# Reading a nanobody interface with a DUF402 protein

The target is a DUF402 domain-containing protein from Chloroflexota: MTARRWEPGDCITGRNIWGGRVFTAWPFLVVEDRGDLLAAVMPAGARWMRPTDLDGNDIRLPHGPWRLREDVWRGHGLVRVFIGGAAHSVLVFLGDGDVRRWYVNLEAPFRRTAIGLDTRDHHLDIVLTPDLRTATWKDEDELDDAVAFGSMTADEAATVRAEAARALHWIRRGDHPAIDGRWRMWRPPPHWRAPSLAPGWEVPPAPSRRETS

The starting binder is a nanobody: QVQLQESGGGLVQAGGSLRLSCTVSGRIYDDDIMGWFRQAAGKGREFVAAMFWDGRSTYHTDSVKGRFTISKDSAKNTMYLQMNSLKPEDTAVYYCAHRDYGGNRNSPSFYDNWGQGTQVTVSS

In silico complex, binder last:
Amino acid sequence: MTARRWEPGDCITGRNIWGGRVFTAWPFLVVEDRGDLLAAVMPAGARWMRPTDLDGNDIRLPHGPWRLREDVWRGHGLVRVFIGGAAHSVLVFLGDGDVRRWYVNLEAPFRRTAIGLDTRDHHLDIVLTPDLRTATWKDEDELDDAVAFGSMTADEAATVRAEAARALHWIRRGDHPAIDGRWRMWRPPPHWRAPSLAPGWEVPPAPSRRETS
Amino acid sequence: QVQLQESGGGLVQAGGSLRLSCTVSGRIYDDDIMGWFRQAAGKGREFVAAMFWDGRSTYHTDSVKGRFTISKDSAKNTMYLQMNSLKPEDTAVYYCAHRDYGGNRNSPSFYDNWGQGTQVTVSS
């Protein structure tokens, strides 16, 4: 019940929960936890879980039978910034001398858990160039497919699109807390070890009715 | 913003060879994925080959393994598909595709940017 605060360097597990099941799992190291803002990094080499169909093909929507597969994060690392009450997070793709891109992920507002945090993906993204001048909306067809499949109502999809527009406006105002110049050169401290998924990550909290479809 | 343009398609006899090129406008990072897909008339796009831009990992679908080779020239920002021992069933429009971080490589739904395609026709 009481939300746990984390310390820099703490290992936590993030999860994308769908239908009472873990659809994606990320091992993170906490960068900063201010209660209303949680920044966490998935460094290069981190082992994370992503969904495939039963034939091993990658999937983005949980239509039909699926299972989790372990993968290894490549690149310079990923900082993810969660903001209390916001129906989006910002993924900061770390680069060499700048961020590579800013990625607004539409999702349920994150919920703190004993092992880290849970969310639910809402199948819409906005990708911004490092200078923030160009924004590209992605995966609108996935959002439409989620409505057609019945995993999301039309009213929920409209709410997701409205949140995306609000998030972009917030960023362009210049005061979005995830859009922080520190990320352009930031690296995890060298003594931080690669995180791993917490024991028991496979068992999410009891599902809500919206999560059981 | 990444833009892709294929070239090198054409008509070739069975047993012949072609090399396709995919020229990339825009910045590609080492952990980005580039892929080749093909679409025969009346069918969906099927995975052919993929690579991480760091060059250390490549993947080929079973039906082309040993015959097709994916490669790149980083200086020219160009990906290639060398197609040897071509068969009539290789006839298709070939597309290059780009994904801006690792993970999914076999499914067309995971790629964000696509070229316009180049026709490859293999006569018997």

Residues are numbered sequentially along each chain, without an antibody scheme. Every structure and binding outcome here comes from computation rather than measurement.

The target site spans strands and loops. The strands supply hydrophobic Trp73, Leu91, Phe93 and Tyr103, basic Arg50, Arg100, Arg101 and Lys138, and acidic Asp71. The loops add Asp58, Arg60, Arg74 and Asp96. Each mutant is compared with the reference, the best design so far.

## 1. Binder Asp54, CDR2

Would valine in place of Asp54 count as affinity maturation? No, it erodes predicted affinity. Neither the starting nanobody nor this mutant can be placed reliably on the target, so contacts cannot tell us why trading a charge for a hydrophobic branch hurts.

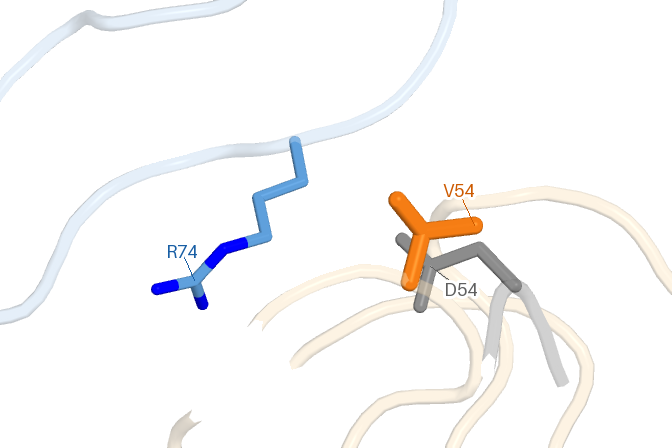
Valine (orange) in place of binder Asp54 (gray), with target Arg74 (blue). Each close-up shows one of several predicted models, with close polar atoms joined by dashes; the text counts only contacts that most of the models share.

## 2. Binder Tyr29, CDR1

How does predicted affinity change with asparagine in place of Tyr29? It falls. An aromatic ring gives way to a small amide, but the binding arrangement remains too uncertain to interpret.

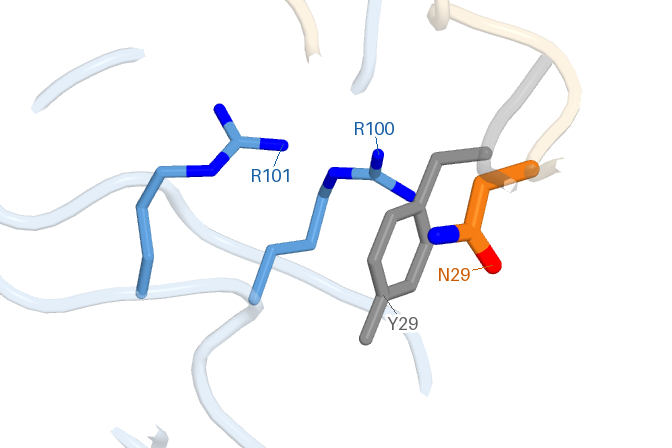
Asparagine in place of binder Tyr29, with target Arg100 and Arg101.

## 3. Binder Tyr29, CDR1

What verdict would you give arginine in place of Tyr29? Unfavourable; predicted binding goes down. Again there is no trustworthy pose. Since both a short neutral replacement and a long charged one lose, the ring itself may matter.

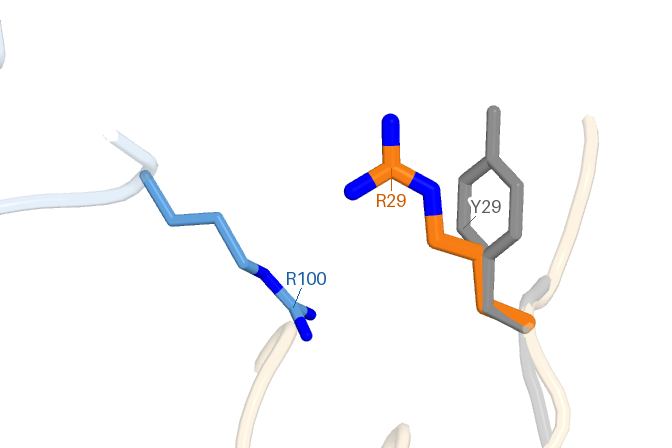
Arginine in place of binder Tyr29, with target Arg100 and the old binder overlaid on the new pose.

## 4. Binder Phe110, CDR3

Does proline in place of Phe110 leave binding intact? No, it is predicted to impair it. Proline removes an aromatic surface and constrains the backbone. Either could be costly, but without a settled pose we cannot separate them.

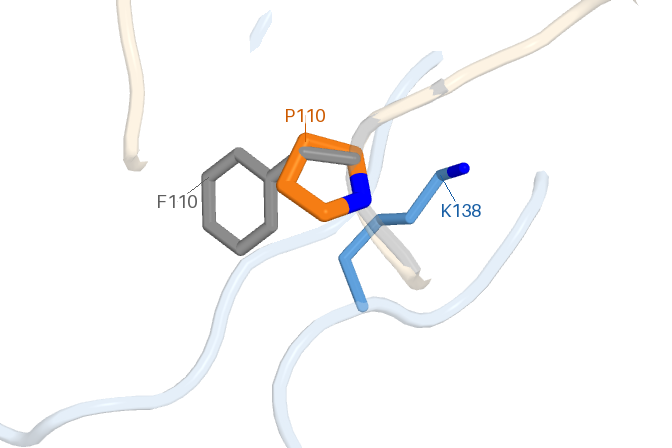
Proline in place of binder Phe110, with target Lys138 and the old binder overlaid on the new pose.

## 5. Binder Gly102, CDR3

Would glutamine in place of Gly102 mature affinity? Yes, by prediction it does, and this mutant becomes the reference. A credible pose now emerges, with Gln102 lying against target Trp73 and Arg74 and hydrogen bonding to the Arg74 backbone. Glycine has no side chain to offer, so glutamine plausibly supplies an anchor that helps locate the loop.

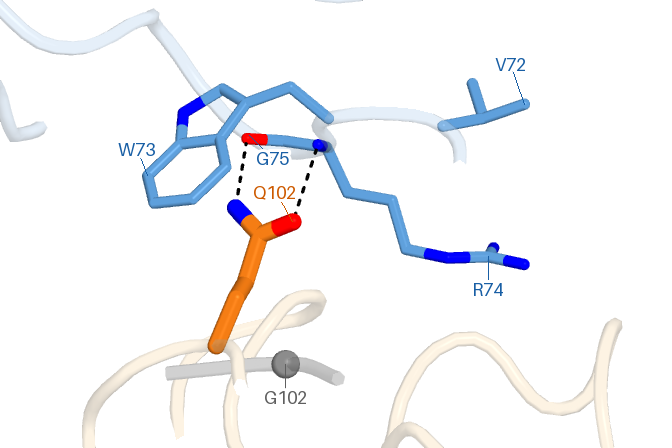
Glutamine in place of binder Gly102, with target Val72, Trp73, Arg74 and Gly75.

## 6. Binder Ser109, CDR3

What happens to predicted affinity with arginine in place of Ser109? It drops. Serine hydrogen bonds to target Arg60, whereas arginine forms salt bridges with target Asp141 and Asp145. The new pairs apparently fail to compensate for the lost bond, perhaps because immobilising a long, flexible side chain has its own cost.

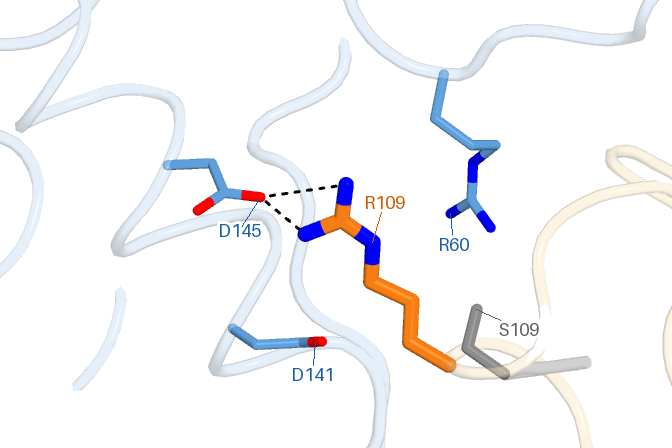
Arginine in place of binder Ser109, with target Arg60, Asp141 and Asp145.

## 7. Binder Phe52, CDR2

How would you judge tryptophan in place of Phe52? Unfavourable; modelled binding weakens. Both rings rest against target Arg74, but in the mutant, binder Arg99 comes close to target Arg60. The larger ring may shift the fit enough to bring these positive charges together.

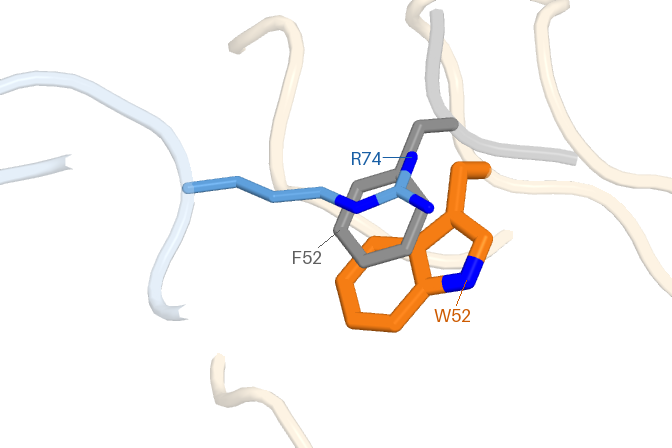
Tryptophan in place of binder Phe52, with target Arg74.

## 8. Binder Asn104, CDR3

Does serine in place of Asn104 preserve binding? Yes, and it is predicted to improve it, so the swap joins Gln102 in the reference. Either residue sits against target Asp58. The gains appear nearby: binder Asn106 adds a backbone hydrogen bond to that aspartate, and binder Ser109 settles against target Arg60. A smaller side chain probably lets the loop seat better.

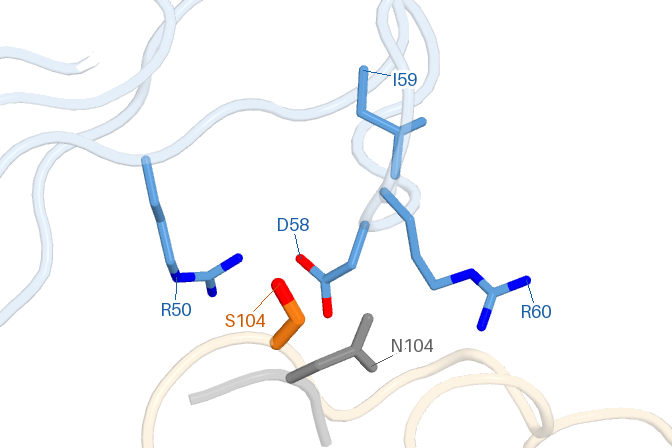
Serine in place of binder Asn104, with target Arg50, Asp58, Ile59 and Arg60.

## 9. Binder Asp32, CDR1

Is threonine in place of Asp32 an affinity-maturing swap? No, computed affinity erodes. Aspartate forms salt bridges with target Arg100 and Arg101, while neutral threonine only grazes Arg100.

Elsewhere, binder Asp100 switches from target Lys138 to target Arg100, binder Ser104 gains a hydrogen bond to target Asp58, and binder Tyr101 leaves target Trp73 and Leu91. The new bonds seem a poor exchange for the missing charge and packing.

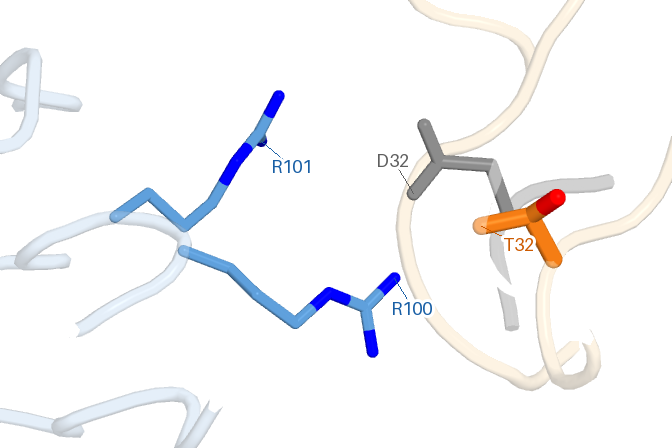
Threonine in place of binder Asp32, with target Arg100 and Arg101.

## 10. Binder Asp32, CDR1

Which way does predicted affinity move with glutamate in place of Asp32? It rises, and the reference takes up Glu32. Both salt bridges to target Arg100 and Arg101 survive. Binder Arg27 now pairs with target Asp96 and binder Tyr29 meets target Gly95, although binder Asp100 loses its bridge to target Lys138. Glutamate's extra methylene may keep the charges paired while letting CDR1 sit more comfortably.

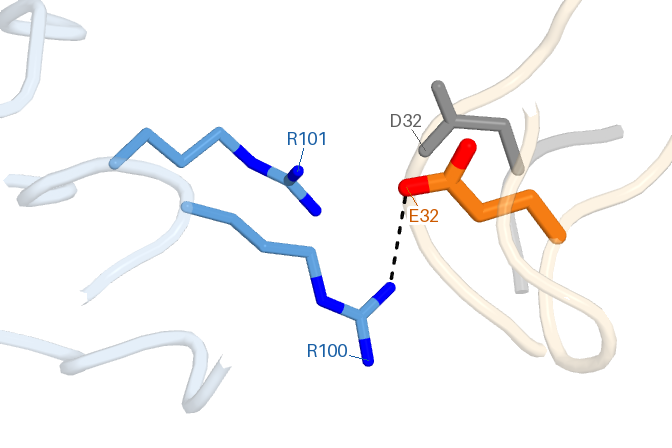
Glutamate in place of binder Asp32, with target Arg100 and Arg101.

## 11. Binder Ser104, CDR3

What is your verdict on asparagine in place of Ser104? Strongly unfavourable; predicted binding goes down sharply. The restored asparagine still touches target Asp58 and even adds a backbone hydrogen bond to it, but binder Asn106 loses its own. Binder Tyr101 also parts from target Leu91 and Tyr103, and binder Arg105 approaches the like charge of target Arg69.

Serine thus wins with either acid at binder position 32, suggesting that a small residue here helps position much of CDR3.

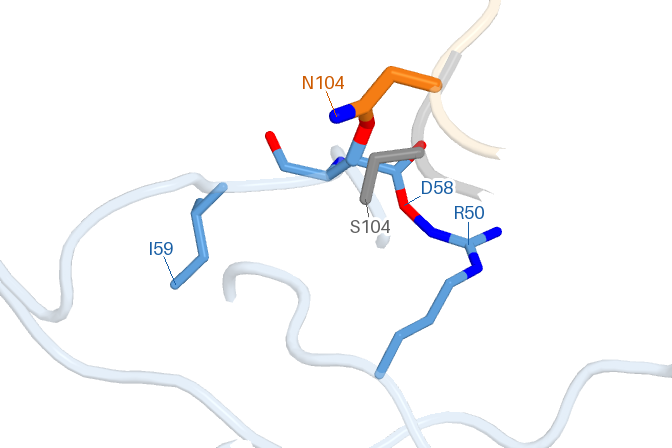
Asparagine in place of binder Ser104, with target Arg50, Asp58 and Ile59.

## 12. Binder Phe52, CDR2

Does tyrosine in place of Phe52 leave binding intact? Yes, predicted binding is essentially untouched, and the reference keeps phenylalanine. The ring still lies on target Arg74, and binder Asp100 regains its salt bridge to target Lys138 without evident benefit. Recalling tryptophan, we can infer that this position tolerates an added hydroxyl better than a second ring.

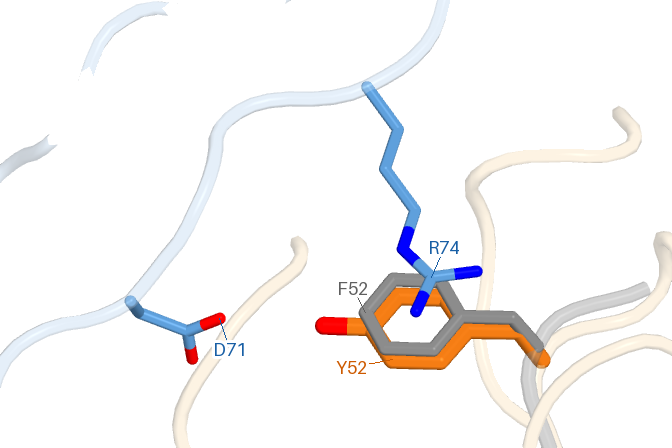
Tyrosine in place of binder Phe52, with target Asp71 and Arg74.

## 13. Binder Ser57, CDR2

Would you expect glutamine in place of Ser57 to mature affinity? It does not; predicted affinity declines. Serine hydrogen bonds to target Arg74, which glutamine merely brushes, and binder Tyr101 loses contact with target Leu91 and Tyr103. Glutamine can form hydrogen bonds too, but it is probably too long for this one.

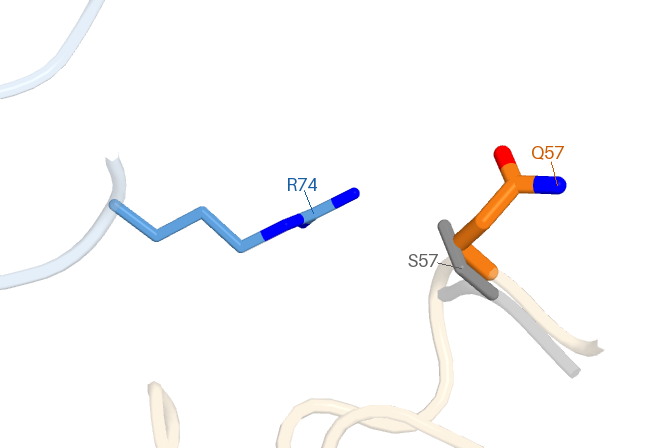
Glutamine in place of binder Ser57, with target Arg74.

## 14. Binder Tyr101, CDR3

How does predicted affinity respond to leucine in place of Tyr101? It falls. Tyrosine nestles among target Trp73, Leu91, Phe93 and Tyr103, whereas leucine reaches only Phe93. Binder Tyr29 also slips off target Gly95. Hydrophobicity alone seems insufficient: spanning this largely aromatic patch may take a broad, flat ring.

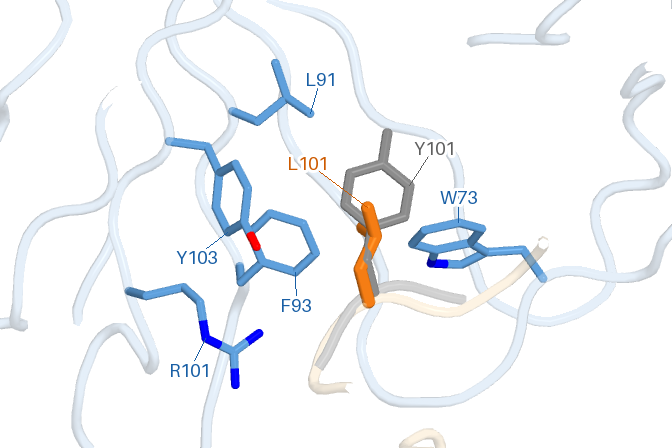
Leucine in place of binder Tyr101, with target Trp73, Leu91, Phe93, Arg101 and Tyr103.

## 15. Binder Arg105, CDR3

How would you rate tyrosine in place of Arg105? Unfavourable; computed binding goes down. Arginine makes a salt bridge with target Asp71 and a backbone hydrogen bond to target Asp58, while tyrosine finds no lasting partner. Those bonds apparently outweigh any repulsion the arginine feels from nearby target Arg50.

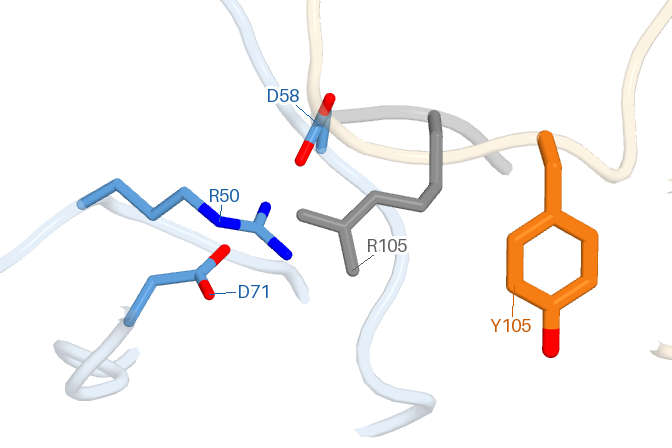
Tyrosine in place of binder Arg105, with target Arg50, Asp58 and Asp71.

## What the target wants

The best design carries glutamate in place of Asp32, glutamine in place of Gly102 and serine in place of Asn104: QVQLQESGGGLVQAGGSLRLSCTVSGRIYDDEIMGWFRQAAGKGREFVAAMFWDGRSTYHTDSVKGRFTISKDSAKNTMYLQMNSLKPEDTAVYYCAHRDYQGSRNSPSFYDNWGQGTQVTVSS

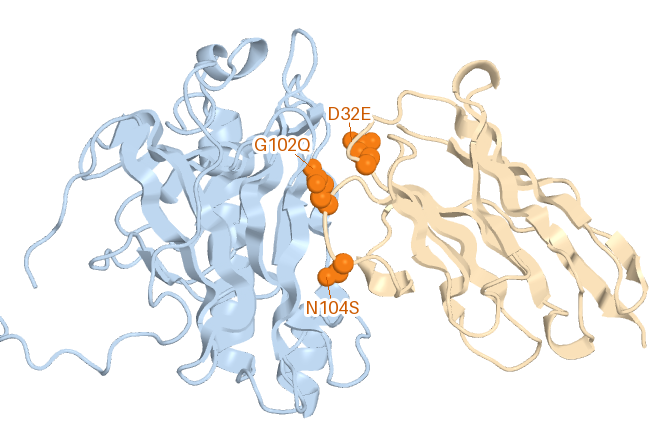
The whole final complex, with the target pale blue, the binder pale orange and side chains differing from the start as orange spheres.

Its predicted binding is far better than the starting nanobody's, though the modelled interface earns only moderate confidence.

In CDR3, the predictions favour a broad ring at binder position 101 for the hydrophobic patch, glutamine at 102 to reach the target backbone, a small serine at 104, and arginine at 105 for target Asp71. Binder Ser109 and Phe110, both against target Arg60 in the final model, are worth keeping.

In CDR1, they favour tyrosine at 29 and an acid at 32, preferably glutamate, facing target Arg100 and Arg101. In CDR2, they favour surrounding target Arg74 with phenylalanine or tyrosine at 52, a salt-bridging aspartate at 54 and a hydrogen-bonding serine at 57.

The predictions discourage enlarging the binder's serines at 57, 104 and 109, placing tryptophan at 52, removing the rings at 29, 101 and 110, or neutralising the charges at 32, 54 and 105. They favour swaps that help neighbouring residues make their contacts over swaps that gain one bond at the expense of the surrounding fit.